The target is an SMc04008-like domain-containing protein, possibly a single domain of it. Its binding site combines a loop with an adjoining, largely acidic helical surface, and the binder is a nanobody (VHH).

Target sequence: MDDATRTELEAAAFRAMRDHLRARTDVQNIDMMNLAGFCRNCLSRWYQEAAEARGVPMDKETARELVYGEPYDQWRAKHQTEASDAQKAAFARSHAEH

Starting nanobody: EVQLLESGGGEVQPGGSLRLSCAASGFTFSTYIMSWYRQAPGKQREWVSTIRPSGKIKYAESVKGRFTISRDNAKNTLYLQMSSLRAEDTAVYYCAAARVDTRTGTYRAYWGQGTLVTVKP

The predicted pose of the binder on its target:
Amino acid sequence: MDDATRTELEAAAFRAMRDHLRARTDVQNIDMMNLAGFCRNCLSRWYQEAAEARGVPMDKETARELVYGEPYDQWRAKHQTEASDAQKAAFARSHAEH
Amino acid sequence: EVQLLESGGGEVQPGGSLRLSCAASGFTFSTYIMSWYRQAPGKQREWVSTIRPSGKIKYAESVKGRFTISRDNAKNTLYLQMSSLRAEDTAVYYCAAARVDTRTGTYRAYWGQGTLVTVKP
């Protein structure tokens, strides 16, 4: 398998994960952070960092839009809920960046 | 052919003001996210400010309160009004344009050529 084909397969797998996370609006970013140590905003940051490394202009909000499929403020208003005390306590123990 | 042509750079004293312009062509300006970036000598290029088609504006913390981004869709021009300039604002300033197709996730992005701003001691 050549490098171009491997890159396409990895990109397809990323798109499947992204689309799955877009559909799981019942799963909060803090839940992902507590369970796995990353969330949709982490994927957005990694996307932005990859763009920066390749000289592609991409700000934080644009990277979020690419991952969420809409402006983040709109997604947050529709789907993000206030974190419970249990969620906050779990996050504090992990020290993971959100 | 997409072009982004910055102008308005120059030398200025600390505390001074400068207005940058970016003339855009080759795309539908009103639908693009427009941004300013800057690169100081020996540093990585850093984001300064963004204005979206909706008019939503964001600034880097280091420039908030001193810089004002704006756009004129009729003239296909992006602006950056810089005030209270400091030595650390010395950099080449770049205009950038981007559009996200949220249906497909495709991304188009372009850089301008840059304009030098020097804040002299």

Residues are numbered sequentially along each chain, not by an antibody scheme. All structures and binding outcomes described here are computed predictions, and none has been measured.

In the starting model, the binder's Tyr37, Ala96, Ala109 and Trp111 gather around Pro57 of the target loop, while its Trp47 and Thr50 meet target Asp59. In CDR2, Arg52 and Lys56 form salt bridges with target Glu65 and Asp73, respectively. In CDR3, Val100, Thr102 and Tyr107 cover target residues between Val56 and Gly69. Each candidate is compared with the parent sequence, the best design up to that point.

## Candidate 1: R52K

The R52K variant's predicted affinity for the target decreases sharply. Binder Arg52 pairs with target Glu65, but with lysine the nanobody cannot be placed reliably. Since the charge is conserved, the position may depend on arginine's reach or its broad hydrogen-bonding group. The starting design remains the parent.

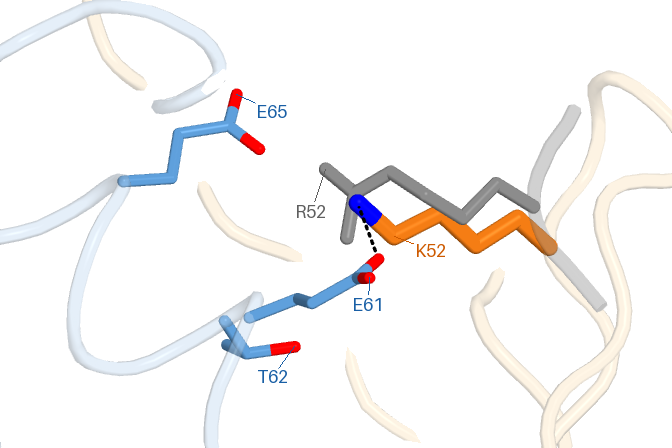
R52K is shown with the old side chain in gray, the new one in orange, and target Glu61, Thr62 and Glu65 in blue. Dashes in these pictures mark polar contacts in a single prediction; the text counts only contacts that most of the models share.

## Candidate 2: R52Y/T102S/A109D

When R52Y/T102S/A109D is put into the binder, modelled affinity falls steeply. In the parent, Arg52 bridges to target Glu65, Thr102 rests against target Glu65 and Gly69, and Ala109 touches target Pro57. The variant has no dependable binding geometry and is discarded. Removing a positive charge and adding a negative one could both hurt at an acidic site, but the effects cannot be separated.

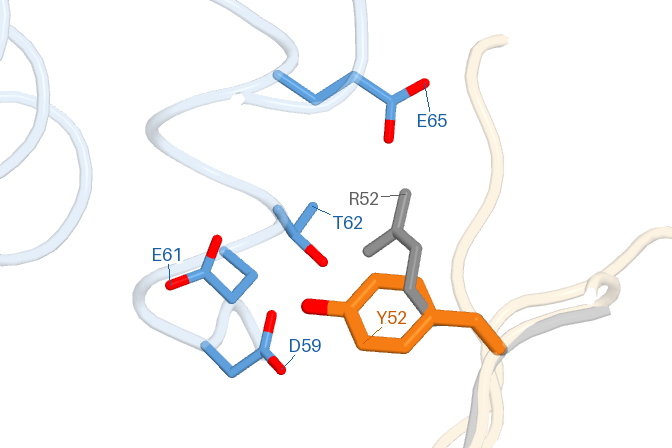
R52Y is overlaid on the parent's pose beside target Asp59, Glu61, Thr62 and Glu65.

## Candidate 3: T102Y

Carrying T102Y, the binder is predicted to bind about as well as the parent sequence. Tyrosine keeps threonine's contacts with target Glu65 and Gly69, hydrogen-bonds to Glu65 and reaches Glu70. Binder Arg52 gains a hydrogen bond to target Thr62 and binder Lys56 a salt bridge to target Glu61, while binder Val100 loses contact with Glu65. The additions bring no net benefit, so Thr102 stays.

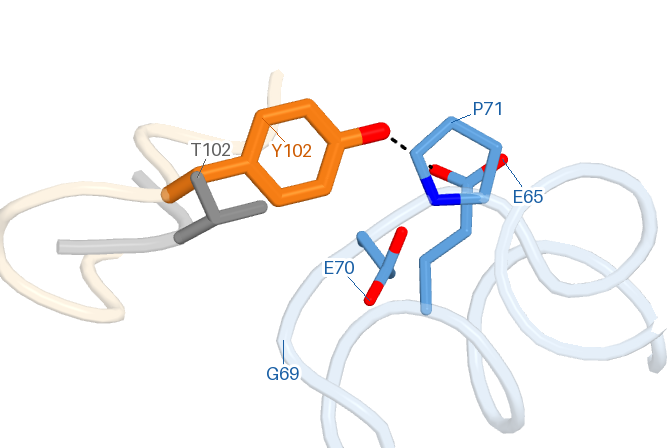
T102Y is shown with target Glu65, Gly69, Glu70 and Pro71.

## Candidate 4: R99S/T102S/Y110W

With R99S/T102S/Y110W, computed binding to the target gets better. Like threonine, Ser102 lies against target Glu65 and Gly69, and backbone hydrogen bonds now link binder Ser102 and Arg103 to target Arg22. Binder Arg52 also gains a hydrogen bond to target Thr62. Before and after, binder position 99 has no stable contact and position 110 only grazes target Pro57.

CDR3 may settle more favorably against the target, although no single mutation can be credited. All three enter the parent sequence.

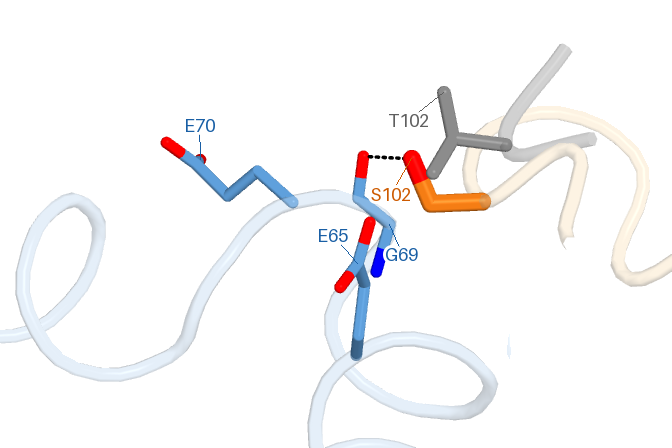
T102S is shown with target Glu65, Gly69 and Glu70.

## Candidate 5: S102Y

For the S102Y variant, the predicted strength of binding shrinks. Tyrosine retains serine's contacts with target Arg22, Glu65 and Gly69 and adds a hydrogen bond to Glu65, but binder Arg103 loses its backbone hydrogen bond to Arg22. The ring may shift this stretch of CDR3 at a cost the new bond does not repay. Ser102 is kept.

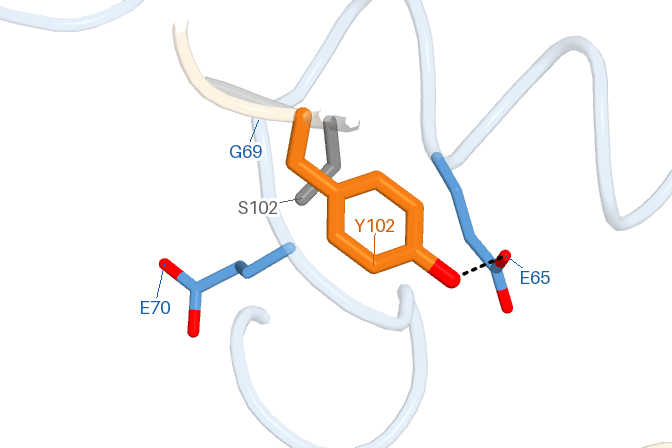
S102Y appears beside target Glu65, Gly69 and Glu70.

## Candidate 6: K56R/T106F/Y107W

The effect of K56R/T106F/Y107W is that predicted binding goes down sharply. Arg56 preserves lysine's salt bridge to target Asp73 and adds one to Glu61, while Phe106 loses threonine's marginal contact with target Leu66. Trp107 still meets target Val56 and Met58, but gives up tyrosine's packing against Thr62 and Leu66 and its hydrogen bond to the Pro57 backbone. A poorly fitting indole is a plausible cause, though it is not tested alone. The set is rejected.

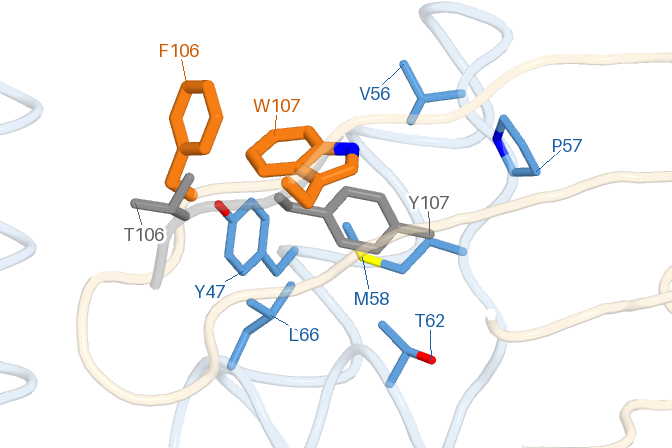
Y107W and T106F are shown with target Tyr47, Val56, Pro57, Met58, Thr62 and Leu66.

## Candidate 7: Y107M

The Y107M variant's modelled affinity is roughly maintained. Methionine covers target Met58, Thr62 and Leu66 as tyrosine does, but lacks the Val56 contact and the hydrogen bond to the Pro57 backbone. This suggests that filling the largely nonpolar patch matters more than that bond. The parent keeps Tyr107.

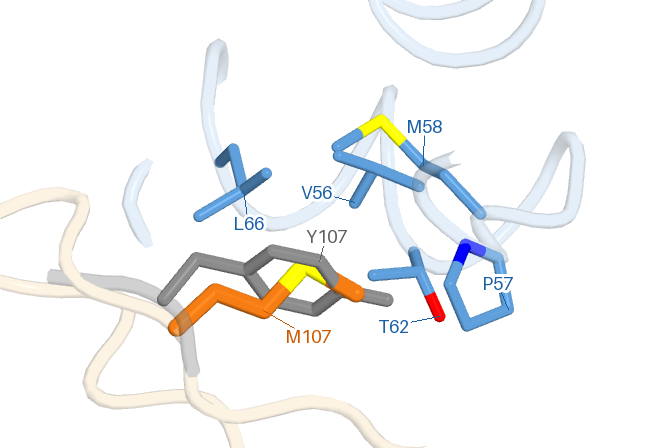
Y107M is shown among target Val56, Pro57, Met58, Thr62 and Leu66.

## Candidate 8: T50N

When T50N is introduced into CDR2, predicted affinity holds. Threonine both hydrogen-bonds to target Asp59 and packs against it, whereas asparagine retains only the hydrogen bond. Either small polar donor appears adequate for this carboxylate, and Thr50 stays.

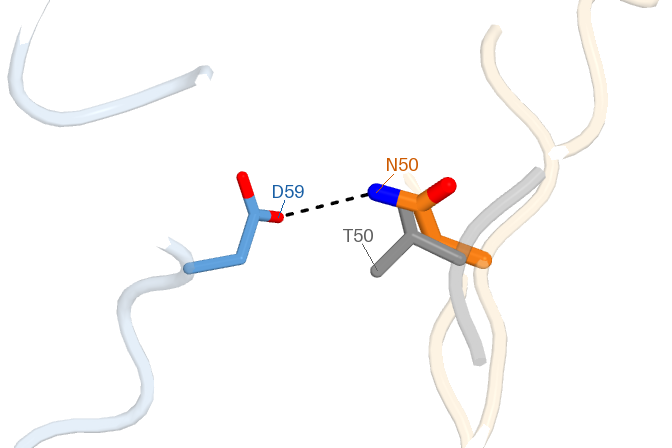
T50N is shown next to target Asp59.

## Candidate 9: K58E

Carrying K58E, the binder is expected to bind better than the parent sequence. Both lysine and glutamate at this CDR2 position lie against target Glu61, and glutamate brings a negative charge close to target Asp59 and Glu61. That would ordinarily be unfavorable, so the contacts do not explain the gain. K58E is carried forward.

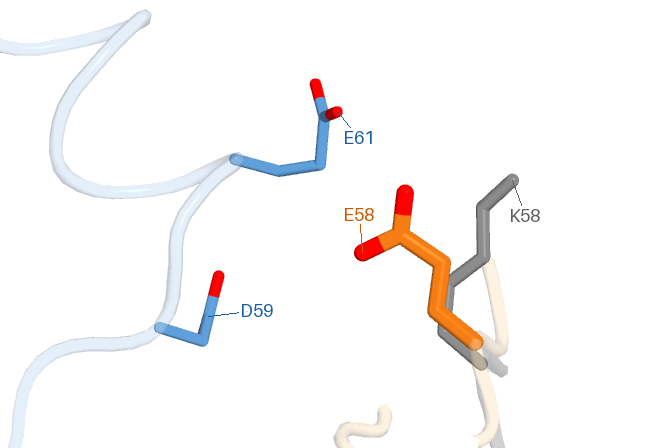
K58E is shown with target Asp59 and Glu61.

## Candidate 10: S102Y

With S102Y in the parent that now carries Glu58, computed binding gets worse. Here serine already hydrogen-bonds to target Glu65, alongside its backbone bond to Arg22 and its packing against Glu65 and Gly69. Tyrosine makes the same contacts, so they do not account for the loss, although added bulk may. The parent is unchanged.

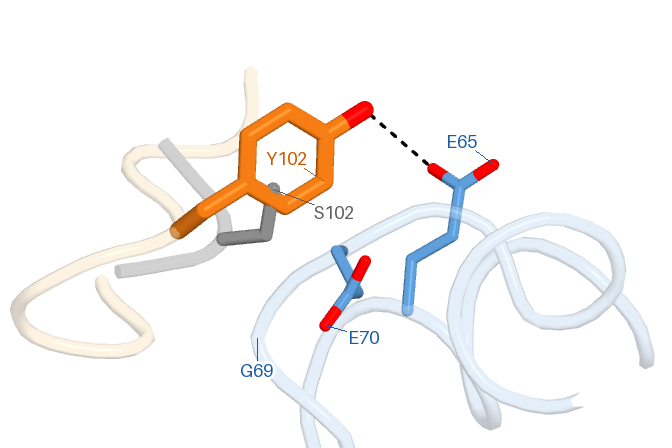
S102Y is drawn with target Glu65, Gly69 and Glu70.

## Candidate 11: S35N/A96L/R103Q

For the S35N/A96L/R103Q variant, the expected strength of binding shrinks greatly. In the parent, Ser35 of CDR1 brushes target Asp59, Ala96 sits against target Pro57, and Arg103 makes a backbone hydrogen bond to target Arg22. No reliable complex emerges for the variant, which is dropped. Leucine might crowd the proline, but either of the other mutations could also be responsible.

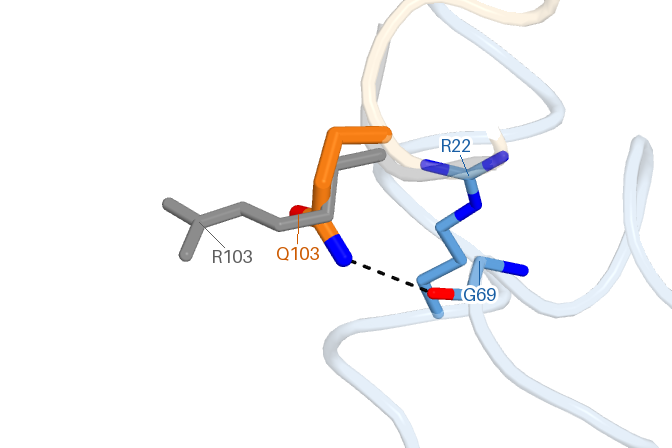
R103Q is shown with target Arg22 and Gly69.

## Candidate 12: S102Q

The S102Q variant's predicted affinity decreases. Glutamine reproduces serine's hydrogen bonds to target Arg22 and Glu65 and its packing against Glu65 and Gly69, so no lost contact explains the result. Taken with the tyrosine variants, it suggests that this position favors a very small side chain. Ser102 is retained.

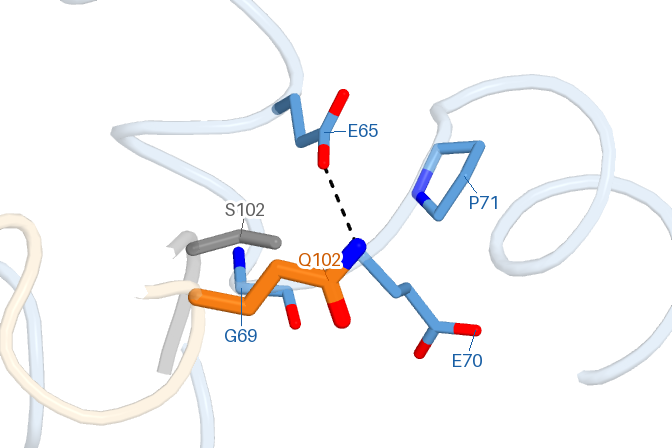
S102Q is shown with target Glu65, Gly69, Glu70 and Pro71.

## Candidate 13: A109E

When A109E is put into CDR3, computed affinity falls steeply. Binder Ala109 offers a methyl group to the ring of target Pro57, and with glutamate the nanobody's placement becomes uncertain. A longer, charged side chain probably fits poorly in this close nonpolar contact, consistent with the loss in the candidate containing A109D. Alanine stays.

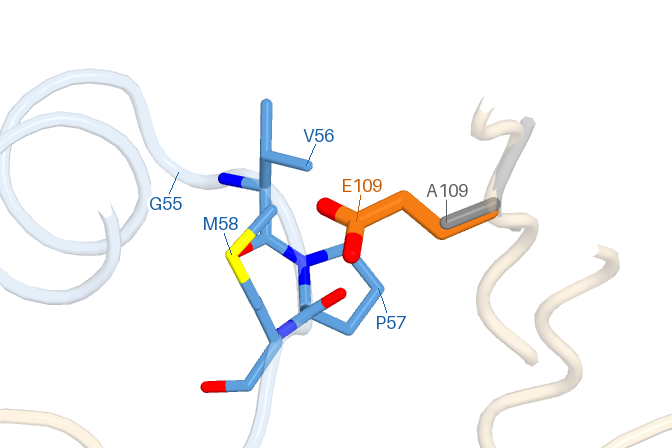
A109E is overlaid on the parent's pose beside target Gly55, Val56, Pro57 and Met58.

## Candidate 14: V100L

Carrying V100L, the binder is predicted to bind better than the parent sequence. Leucine contacts target Glu65 and Leu66, as valine does, while binder Tyr107 loses its contact with Leu66. The longer aliphatic side chain may fill the space over Leu66 and the nonpolar stem of Glu65 more completely. V100L joins the parent sequence.

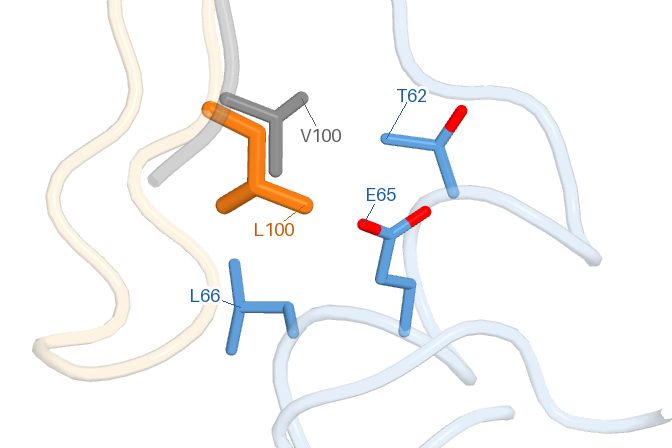
V100L is shown with target Thr62, Glu65 and Leu66.

## Candidate 15: W110L

With W110L, modelled binding stays about where it was. Tryptophan and leucine at this CDR3 position both make only glancing contact with target Pro57, so the large ring appears dispensable at the edge of the interface. The parent keeps Trp110.

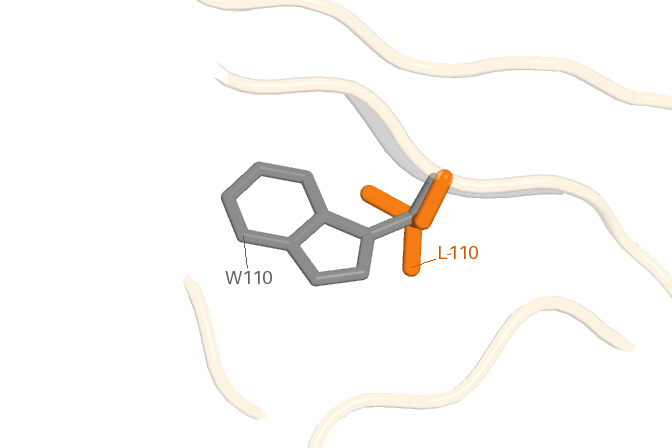
W110L is shown with no target residue close enough to be drawn.

## Candidate 16: L100V/S102Y/R108Y

The effect of L100V/S102Y/R108Y is that predicted binding goes down by a large margin. Val100 keeps leucine's contact with target Leu66 but not with Glu65. Tyr102 adds a hydrogen bond to target Glu65, and binder position 108 has no stable contact in either form. Binder Arg52 regains its salt bridge to target Glu65, and binder Tyr107 again reaches target Leu66.

The loss despite these gains agrees with the single mutations favoring Leu100 and Ser102, while the contribution of R108Y is unknown. The set is rejected.

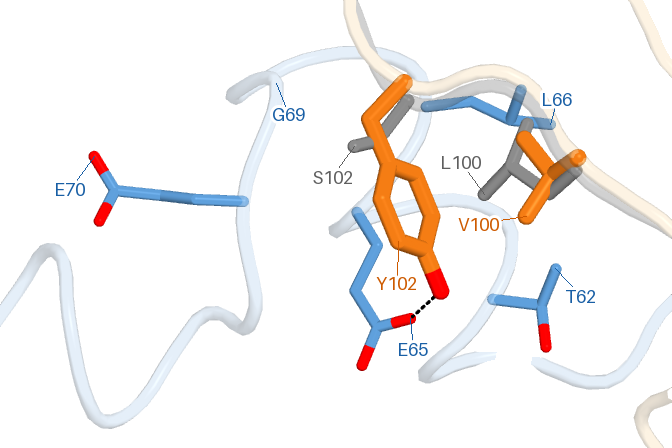
S102Y and L100V are shown with target Thr62, Glu65, Leu66, Gly69 and Glu70.

## Final design

The best design is candidate 14, which carries K58E/R99S/V100L/T102S/Y110W relative to the start. Its predicted binding is far better than that of the starting nanobody, and its interface is modelled with confidence.

Final sequence: EVQLLESGGGEVQPGGSLRLSCAASGFTFSTYIMSWYRQAPGKQREWVSTIRPSGKIEYAESVKGRFTISRDNAKNTLYLQMSSLRAEDTAVYYCAAASLDSRTGTYRAWWGQGTLVTVKP

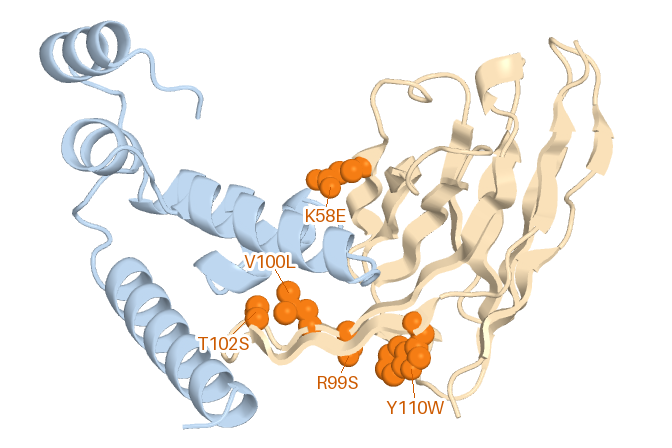
The final complex is shown with the target in pale blue, the binder in pale orange, and side chains that differ from the start as orange spheres.

## What the predictions favor

At the target loop, the predictions favor enclosing Pro57 with the binder's aromatic Tyr37 and Trp111 and its small Ala96 and Ala109. Both aromatics also hydrogen-bond to the loop backbone, although neither is varied here. Target Asp59 is met by binder Trp47 and a small hydrogen-bond donor, threonine or asparagine, at position 50.

Along the acidic surface, the favored binder has arginine at 52, which in the final model bridges to target Asp59 and hydrogen-bonds to Thr62. Binder Lys56 pairs with target Asp73, yet glutamate is preferred to lysine at binder position 58, so charge matching alone is an incomplete guide. In CDR3, the preferences are leucine at 100 over target Glu65 and Leu66, tyrosine or methionine at 107 over target Met58 and Thr62, and serine at 102. Backbone hydrogen bonds tie binder Ser102 and Arg103 to target Arg22, and binder Thr104 to target Arg18.

In the binder, the predictions argue against lysine at 52, glutamate at 109, and tyrosine or glutamine in place of Ser102. Leucine at 96, tryptophan at 107, tyrosine at 52 and aspartate at 109 also warrant caution, though each appears only alongside other mutations.